# Reading the interface of a minibinder for S23 ribosomal protein

The starting design is a 66-residue minibinder that lays two helices, joined by a loop, against a helical face of S23 ribosomal protein. All structures and binding effects here are computed predictions, not measurements.

Target sequence: MHKEYQYSFEKLKVWQNARKFVLEVYQITDKFPKHERFGLIDQIRRASVSIPANIAEGSSRLSSKDQAHFTNISYSSLMEVLSHFYLALDLKYINEKIFNDLKLKIYEISNQLNSLRKSQINK

Starting design: SPREAYERYKRLIRRAYRNVRAFLERNFEENGYGPDVRRIMFNGLVAATRRGFRGAREAYRAALAA

Predicted structure:
């Protein structure tokens, strides 16, 4: 049996969780009103995709400061997603149960990004 | 009316800002985030809020043009 190569970012739990989170965002926003397709749906999806993409980008960088820079972009994108989901809650596109589940996952990813950044800076 | 919908949407954006800010402040306290990370996360919130207001203005202008 041959082992398949994994890029280093594929081994990061935060990247794996961010990837799963993007799928959930797409599944949830599929149920939003169609008039939001190029508004709130697009904005949430774009921000959500940016999270794992910037984790992966940082893993390819040589300097610790470059690595942390891309982790910071993931932080900003994660907060943008949270802000948009508060809007979606208030517009009644999602209920409180769905929102609270999303918020918990955002909280968990936020903590994992913090740990990743610490490891990048403290090398 | 389009104007009333626009004003209501801006109020919702401001409420979202306050709620995310409260979440960040609690998260900072509970998890020992350093000042650099706090600043970055707050700046991300401000940027998202500004994009929200811009999007609301664009939607309002489109509704008036229709």
């Amino acid at each position: 049996m041959h082992k398949e190569y994994q890029y280093s970012f594929e081994k990061l739990k935060v990247w794996q969780n961010a990837r799963k989170f993007v799928l959930e965002v797409y599944q949830i926003t599929d149920k939003f009103p169609k008039h939001e397709r190029f508004g709130l749906i697009d904005q949430i999806r774009r921000a959500s995709v940016s999270i794992p993409a910037n984790i992966a980008e940082g893993s390819s960088r040589l300097s610790s400061k470059d690595q942390a820079h891309f982790t910071n972009i993931s932080y900003s994108s994660l907060m943008e997603v949270l802000s948009h989901f508060y809007l979606a809650l208030d517009l009644k596109y999602i209920n409180e149960k769905i929102f609270n589940d999303l918020k918990l996952k955002i909280y968990e990813i936020s903590n994992q990004l913090n740990s990743l950044r610490k490891s990048q800076i403290n090398k | 009316s389009p104007r009333e919908a626009y004003e209501r949407y801006k109020r919702l954006i401001r409420r979202a800002y306050r709620n995310v800010r409260a979440f960040l402040e609690r998260n900072f306290e509970e998890n020992g985030y350093g000042p650099d990370v706090r600043r970055i996360m707050f700046n991300g919130l401000v940027a998202a809020t500004r994009r929200g207001f811009r999007g609301a203005r664009e939607a309002y202008r489109a509704a008036l043009a229709a």

Along binder helix 1, Tyr9, Leu12, Val20, Phe23 and Leu24 cover a hydrophobic strip that includes target Met79, Leu82, Tyr86, Leu87, Leu91 and Tyr107. On helix 2, Val37 lies against target Tyr75 and Arg117, Ile40 meets target Asn72, and Arg51 forms a salt bridge with target Glu80.

Each design is built from, and compared with, the best one so far, called the parent sequence. Swaps always refer to the binder.

## 1. L12I and N27V

What happens when L12I and N27V put β-branched side chains into helix 1?

Predicted binding is much weaker, and the starting design stays. Leu12 normally rests on target Asp90 and Leu91, while Asn27 touches target Tyr107 and hydrogen-bonds to target Ser110. The variant has no reliable pose, so a lost hydrogen bond and poorer helix formation are only possible explanations.

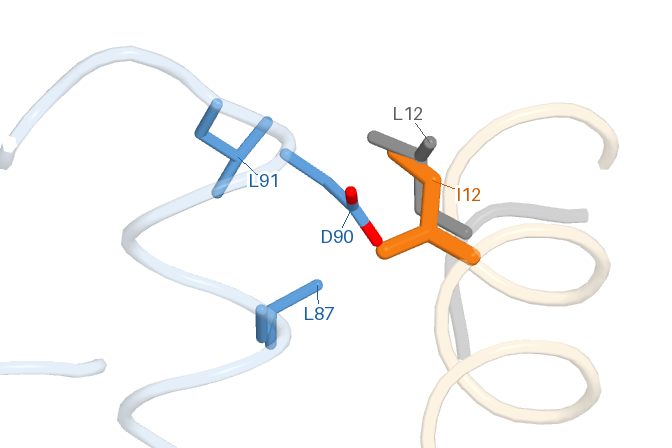
L12I beside target Leu87, Asp90 and Leu91, with the old side chain gray, the new one orange and target residues blue. The close-ups each come from a single predicted structure, whose polar contacts are dashed; only those that persist from model to model count as bonds in the text.

## 2. I40F and A48H

How does helix 2 respond to the rings added by I40F and A48H?

The pair is predicted to be strongly beneficial and becomes the parent sequence. Where Ile40 meets only target Asn72, Phe40 also reaches target His69 and Ile73. His48 keeps alanine's contact with target Glu80, adds target His84 and hydrogen-bonds to target Ser83. Broader coverage probably helps, though neither swap can be credited alone.

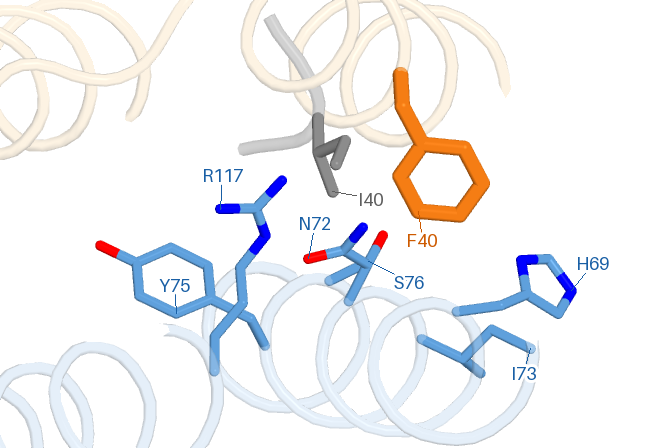
I40F near target His69, Asn72 and Ile73.

## 3. N31V and F40H

What follows from combining N31V with F40H?

Predicted binding becomes far weaker, so neither swap is kept. In the parent sequence, Asn31 hydrogen-bonds to target Asn114. Valine cannot make that side-chain bond, and histidine offers target Ile73 a more polar ring than Phe40 does. Either could matter, but the variant cannot be placed with confidence.

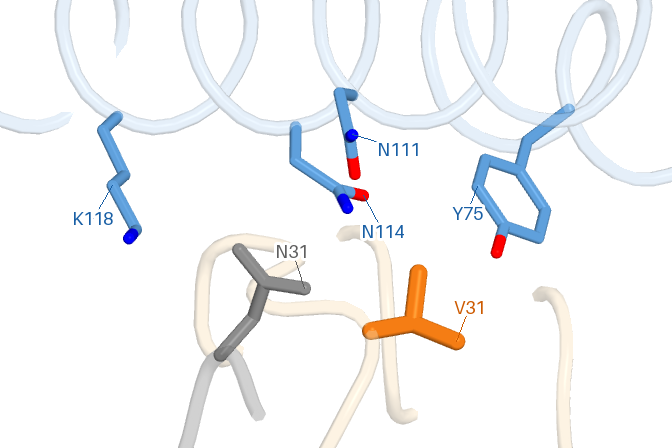
N31V laid onto the earlier pose, near target Asn111, Asn114 and Lys118.

## 4. N31L and H48N

How does a design with N31L and H48N compare?

Its predicted binding is weaker, and it is set aside. Leu31 still touches target Asn114 but loses the hydrogen bond. Asn48 preserves the bond to target Ser83 and the contact with target Glu80, yet no longer reaches target His84. These losses plausibly account for the decline.

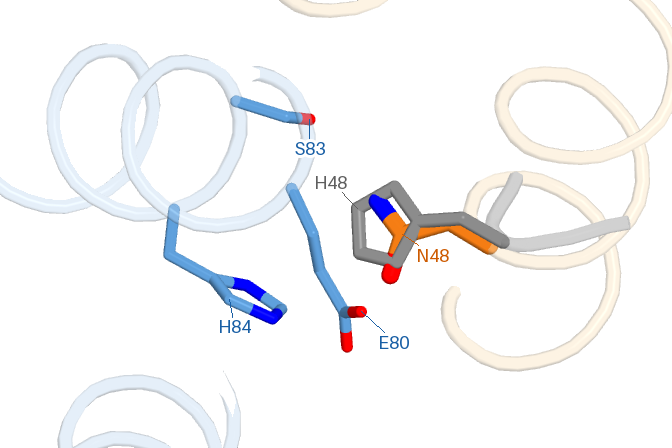
H48N with target Glu80, Ser83 and His84.

## 5. N31D and F40N

Where do the small polar side chains of N31D and F40N take the design?

They are predicted to be highly deleterious and are dropped. Asp31 puts a charge where a neutral amide bonds to target Asn114, and Asn40 removes the ring lying against target His69, Asn72 and Ile73. With no dependable pose, their roles remain uncertain.

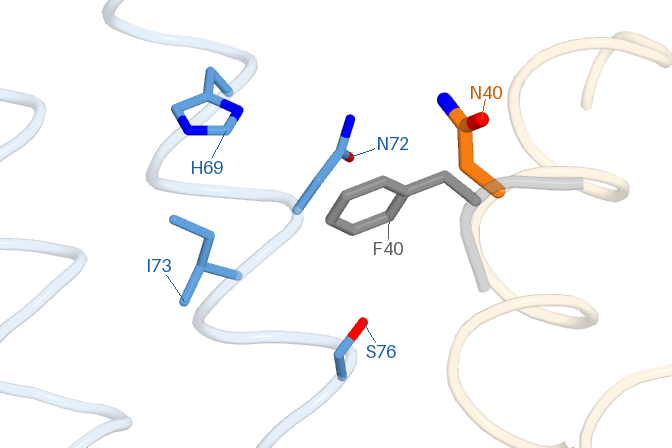
F40N with target His69, Asn72, Ile73 and Ser76.

## 6. V37D and H48A

What if V37D adds a negative charge while H48A restores alanine?

Predicted binding is much stronger, giving a new parent sequence. Val37 simply leans on target Arg117, whereas Asp37 forms salt bridges with target Arg117 and Lys118 and hydrogen-bonds to target Asn114. Ala48 gives up target Ser83 and His84 and sits against target Met79 and Glu80.

The binder also shifts, leaving Phe40 among target Tyr75, Leu113 and their neighbors. Charge pairing is a likely contributor, but it cannot be separated from the other swap or the movement.

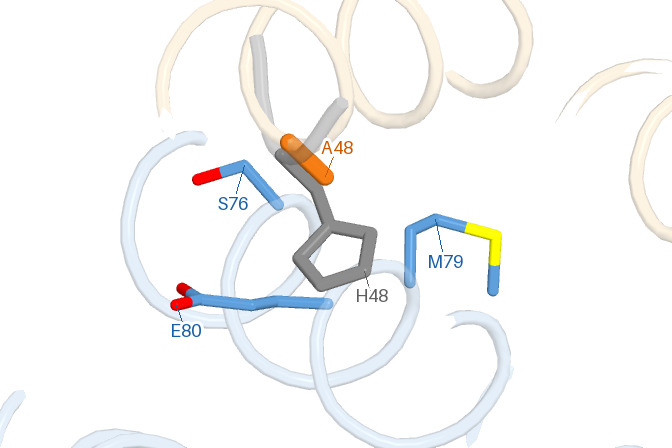
H48A near target Ser76, Met79 and Glu80, with the old binder laid onto the new pose.

## 7. F23H and G44A

What is the effect of F23H together with G44A?

The combination is predicted to be deleterious, so the parent sequence stands. His23 retains phenylalanine's contacts with target Leu82 and Tyr107 and adds target Lys103. Ala44 settles against target Tyr75 and Ser76, which glycine only grazes, and makes a backbone hydrogen bond to that serine. However, Asp37 loses its bond to target Asn114, and Phe40 leaves target Thr71 and Leu113, which may outweigh the gains.

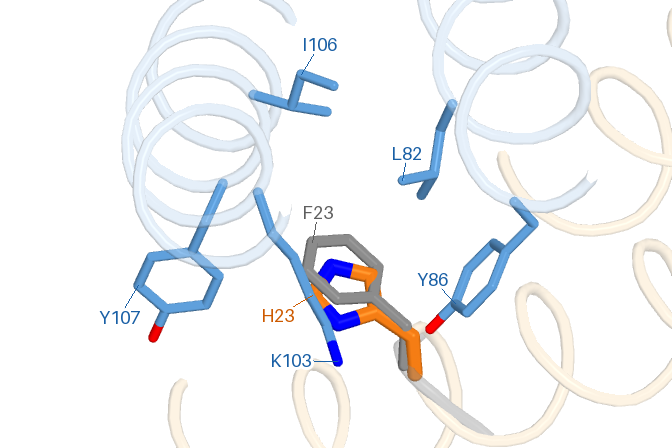
F23H among target Leu82, Lys103 and Tyr107.

## 8. F40E and G44Q

Do the long polar side chains of F40E and G44Q change anything?

The design is predicted to be roughly neutral and is not adopted. Glu40 gives up phenylalanine's broad packing and just brushes target His69, while Gln44 rests on target Ser76. The binder moves, losing contacts with target Tyr107 but gaining others with target Met79, Leu87 and Leu91. These may compensate, although the contacts do not clearly explain the tie.

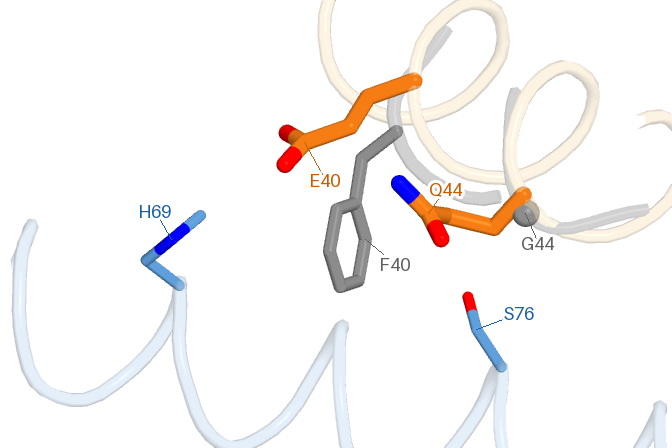
F40E and G44Q near target His69 and Ser76, with the old binder laid onto the new pose.

## 9. F23L and R51Y

How do F23L and R51Y fare together?

Predicted binding is far weaker, and both are discarded. Phe23 packs against target Leu82 and Tyr107, but Leu23 makes only glancing contacts. Tyr51 loses arginine's salt bridge with target Glu80 and its hydrogen bonds to target Ser76. Each helix appears to lose an anchor.

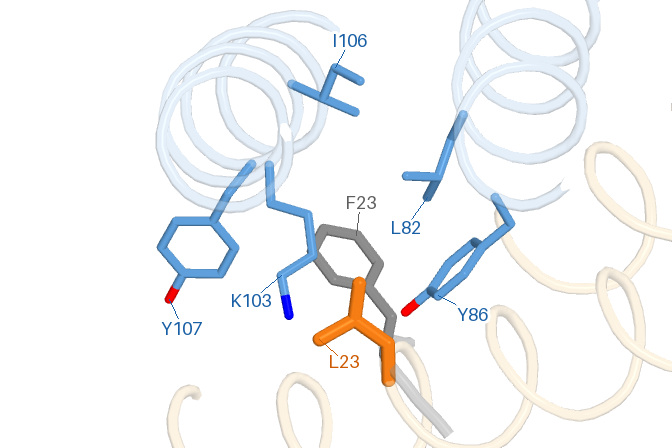
F23L with target Leu82, Tyr86, Lys103 and Tyr107.

## 10. L24F and A48R

What comes of enlarging side chains through L24F and A48R?

The swaps are predicted to be strongly deleterious and are not kept. Phe24 adds target Tyr75 to leucine's contact with target Met79, and Arg48 forms a salt bridge with target Glu80, which alanine merely touches. Yet the binder shifts, parting Ala16 from target Ser83, and Asn27 and Glu30 from target Tyr107. The added bulk may disturb the wider fit.

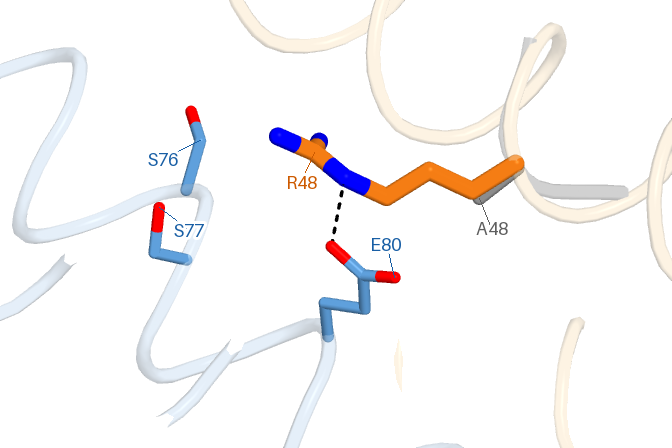
A48R near target Ser76, Ser77 and Glu80, with the old binder laid onto the new pose.

## 11. Y33E and M41S

What does Y33E in the loop do alongside M41S?

Much weaker binding is predicted, leaving the parent sequence unchanged. There, Tyr33 hydrogen-bonds to target Asn111, and Met41 lies against target Tyr75 and Asn114. Shorter, more polar replacements might not maintain these contacts, but no trustworthy pose is available to check.

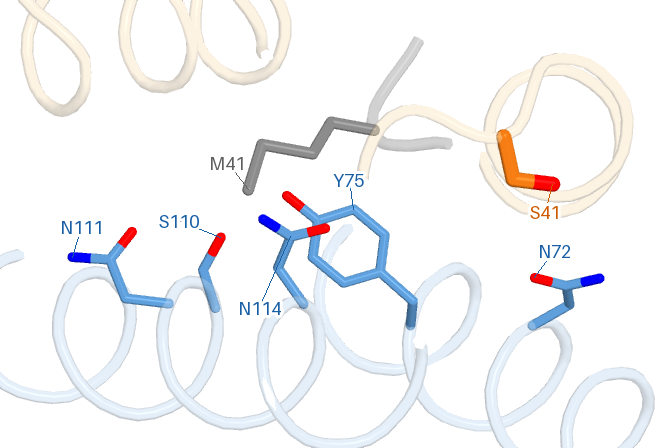
M41S laid onto the earlier pose, near target Tyr75, Asn111 and Asn114.

## 12. R15S and D36S

How much does it matter when R15S and D36S replace charges with serine?

Predicted binding is about the same, and the parent sequence is retained. Ser15 loses the salt bridge to target Asp90 and hardly reaches it. Ser36 exchanges a salt bridge with target Arg117 for a hydrogen bond. The original ion pairs seem dispensable, perhaps because water competes for them.

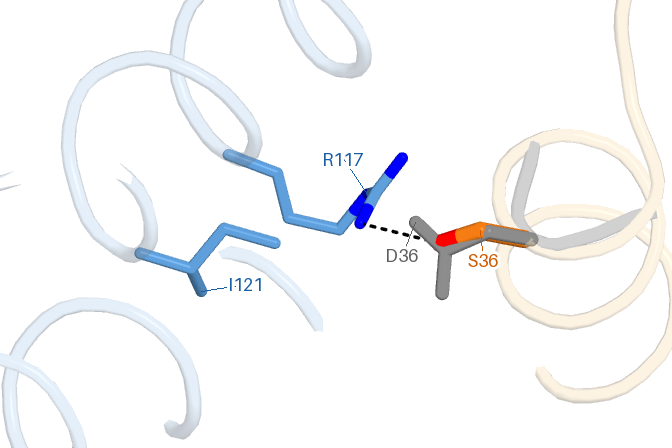
D36S beside target Arg117 and Ile121.

## 13. E30M and F40A

Which way do E30M and F40A move the design?

Predicted binding is weaker, so neither carries forward. Met30 lacks glutamate's hydrogen bond to target Tyr107, and Ala40 vacates the ring's site around target Tyr75 and Leu113. Neither new residue keeps a lasting contact. The binder shifts toward target Met79, Leu87 and Leu91, apparently without enough compensation.

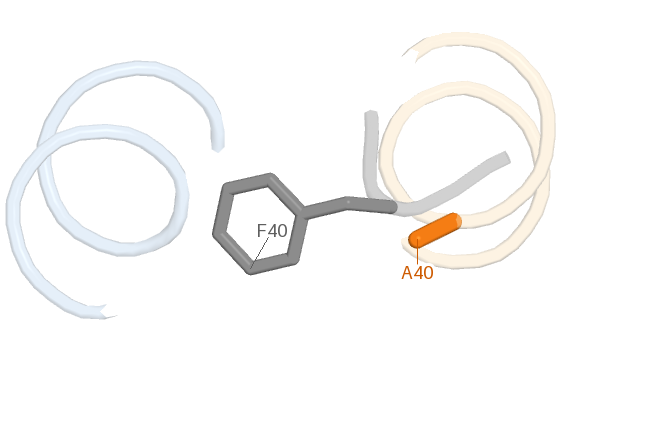
F40A with the old binder laid onto the new pose and no target residue close enough to draw.

## 14. G52L and G55Q

What happens when G52L and G55Q replace glycines late in helix 2?

The design is predicted to be beneficial and becomes the parent sequence. Neither glycine engages the target consistently. Leu52 now packs against target Glu80, Ser83 and His84, while Gln55 touches target Gln43 and hydrogen-bonds to target Glu80 and His84. The pair probably helps by extending the interface, and replacing flexible glycines may also steady the helix.

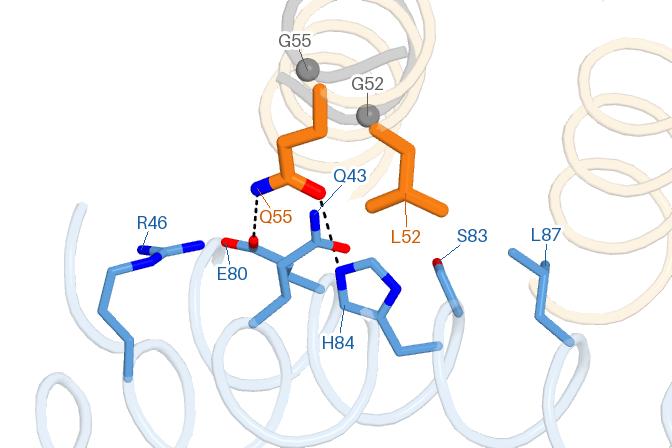
G52L and G55Q with target Gln43, Glu80, Ser83 and His84.

## 15. F40S and R51Y

How does this parent sequence respond to F40S and R51Y?

Its predicted binding weakens, and the swaps are dropped. Ser40 holds none of phenylalanine's contacts. In a shifted pose, Tyr51 hydrogen-bonds to target Gln43 but abandons arginine's network with target Ser76 and Glu80. Design 9 also loses that network, suggesting that it matters, although R51Y is never tested alone.

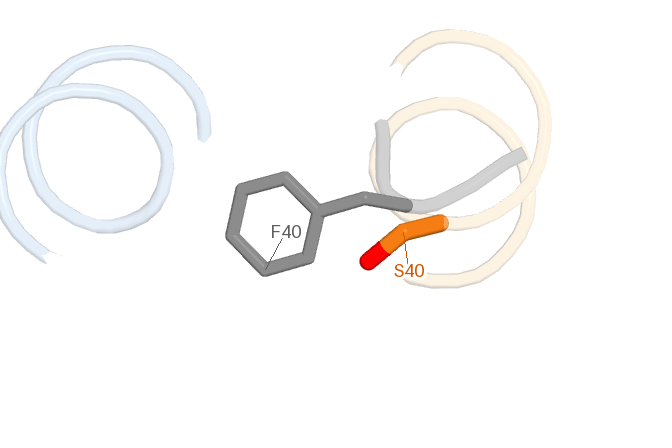
F40S with the old binder laid onto the new pose and no target residue within drawing range.

## 16. F23W and D37P

What results from pairing F23W with D37P?

The pair is predicted to be deleterious and is set aside. Trp23 keeps phenylalanine's contacts, adds target Met79 and hydrogen-bonds to target Tyr75 as the binder shifts. Pro37 loses aspartate's links to target Asn114, Arg117 and Lys118 and may distort the helix. Those costs could mask any benefit from tryptophan.

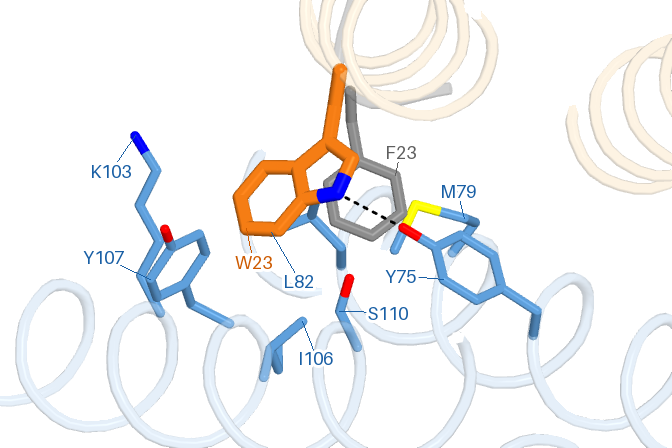
F23W near target Tyr75, Met79, Leu82 and Tyr107, with the old binder laid onto the new pose.

## 17. F40W and A48S

What do the somewhat larger side chains of F40W and A48S bring?

They are predicted to be essentially neutral, so the parent sequence stays. Trp40 occupies phenylalanine's site, adding target Thr71 and a hydrogen bond to target Asn72. Ser48 touches target Met79 and Glu80 just as alanine does. Both seem to fit, with no clear return on the extra contacts.

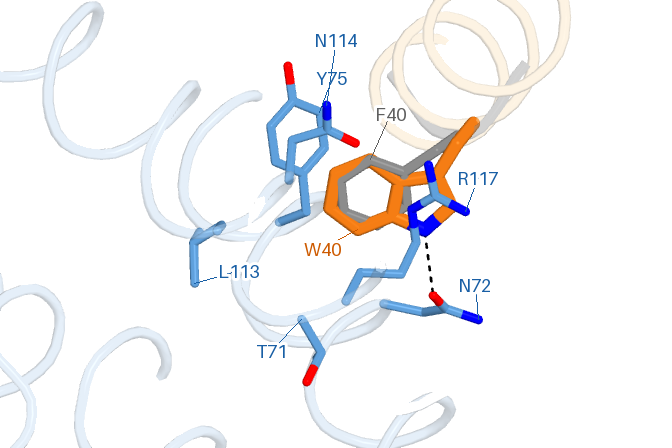
F40W among target Thr71, Asn72, Tyr75, Leu113, Asn114 and Arg117.

## The final design and what the target favors

Design 14 is the best overall, with much stronger predicted binding than the start. It carries V37D, I40F, G52L and G55Q, and position 48 is back to alanine.

Final design: SPREAYERYKRLIRRAYRNVRAFLERNFEENGYGPDDRRFMFNGLVAATRRLFRQAREAYRAALAA

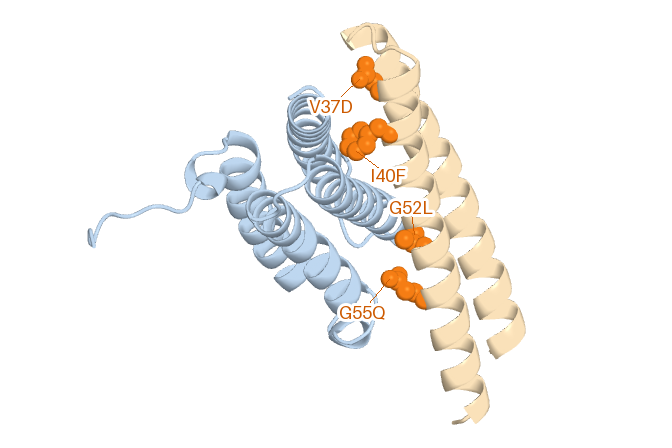
The final complex, with the target pale blue, the binder pale orange and side chains that differ from the start as orange spheres.

Because the swaps come in pairs, preferences at single positions are inferences. On helix 1, the predictions favor a hydrophobic face of Tyr9, Leu12, Val20, Phe23 and Leu24, with Phe23 against target Leu82, Lys103, Ile106 and Tyr107. Beyond it, Glu30, Asn31 and the loop's Tyr33 supply hydrogen bonds to target Tyr107 and Asn111.

On helix 2, they favor an acidic residue at 37 facing target Arg117 and Lys118, and arginine at 51 facing target Ser76 and Glu80. A large aromatic at 40 suits the patch around target Tyr75 and Leu113, with Met41 alongside, although glutamate at 40 is tolerated when paired with Gln44. A small residue suffices at 48, while leucine at 52 and glutamine at 55 extend the interface toward target His84. The charges at binder positions 15 and 36 appear optional.

The predictions disfavor designs that replace Phe23, Asn31 or Arg51, shrink position 40, put proline at 37, or add bulk at 24 and 48 together. They favor new contacts that leave both helices well seated on the target.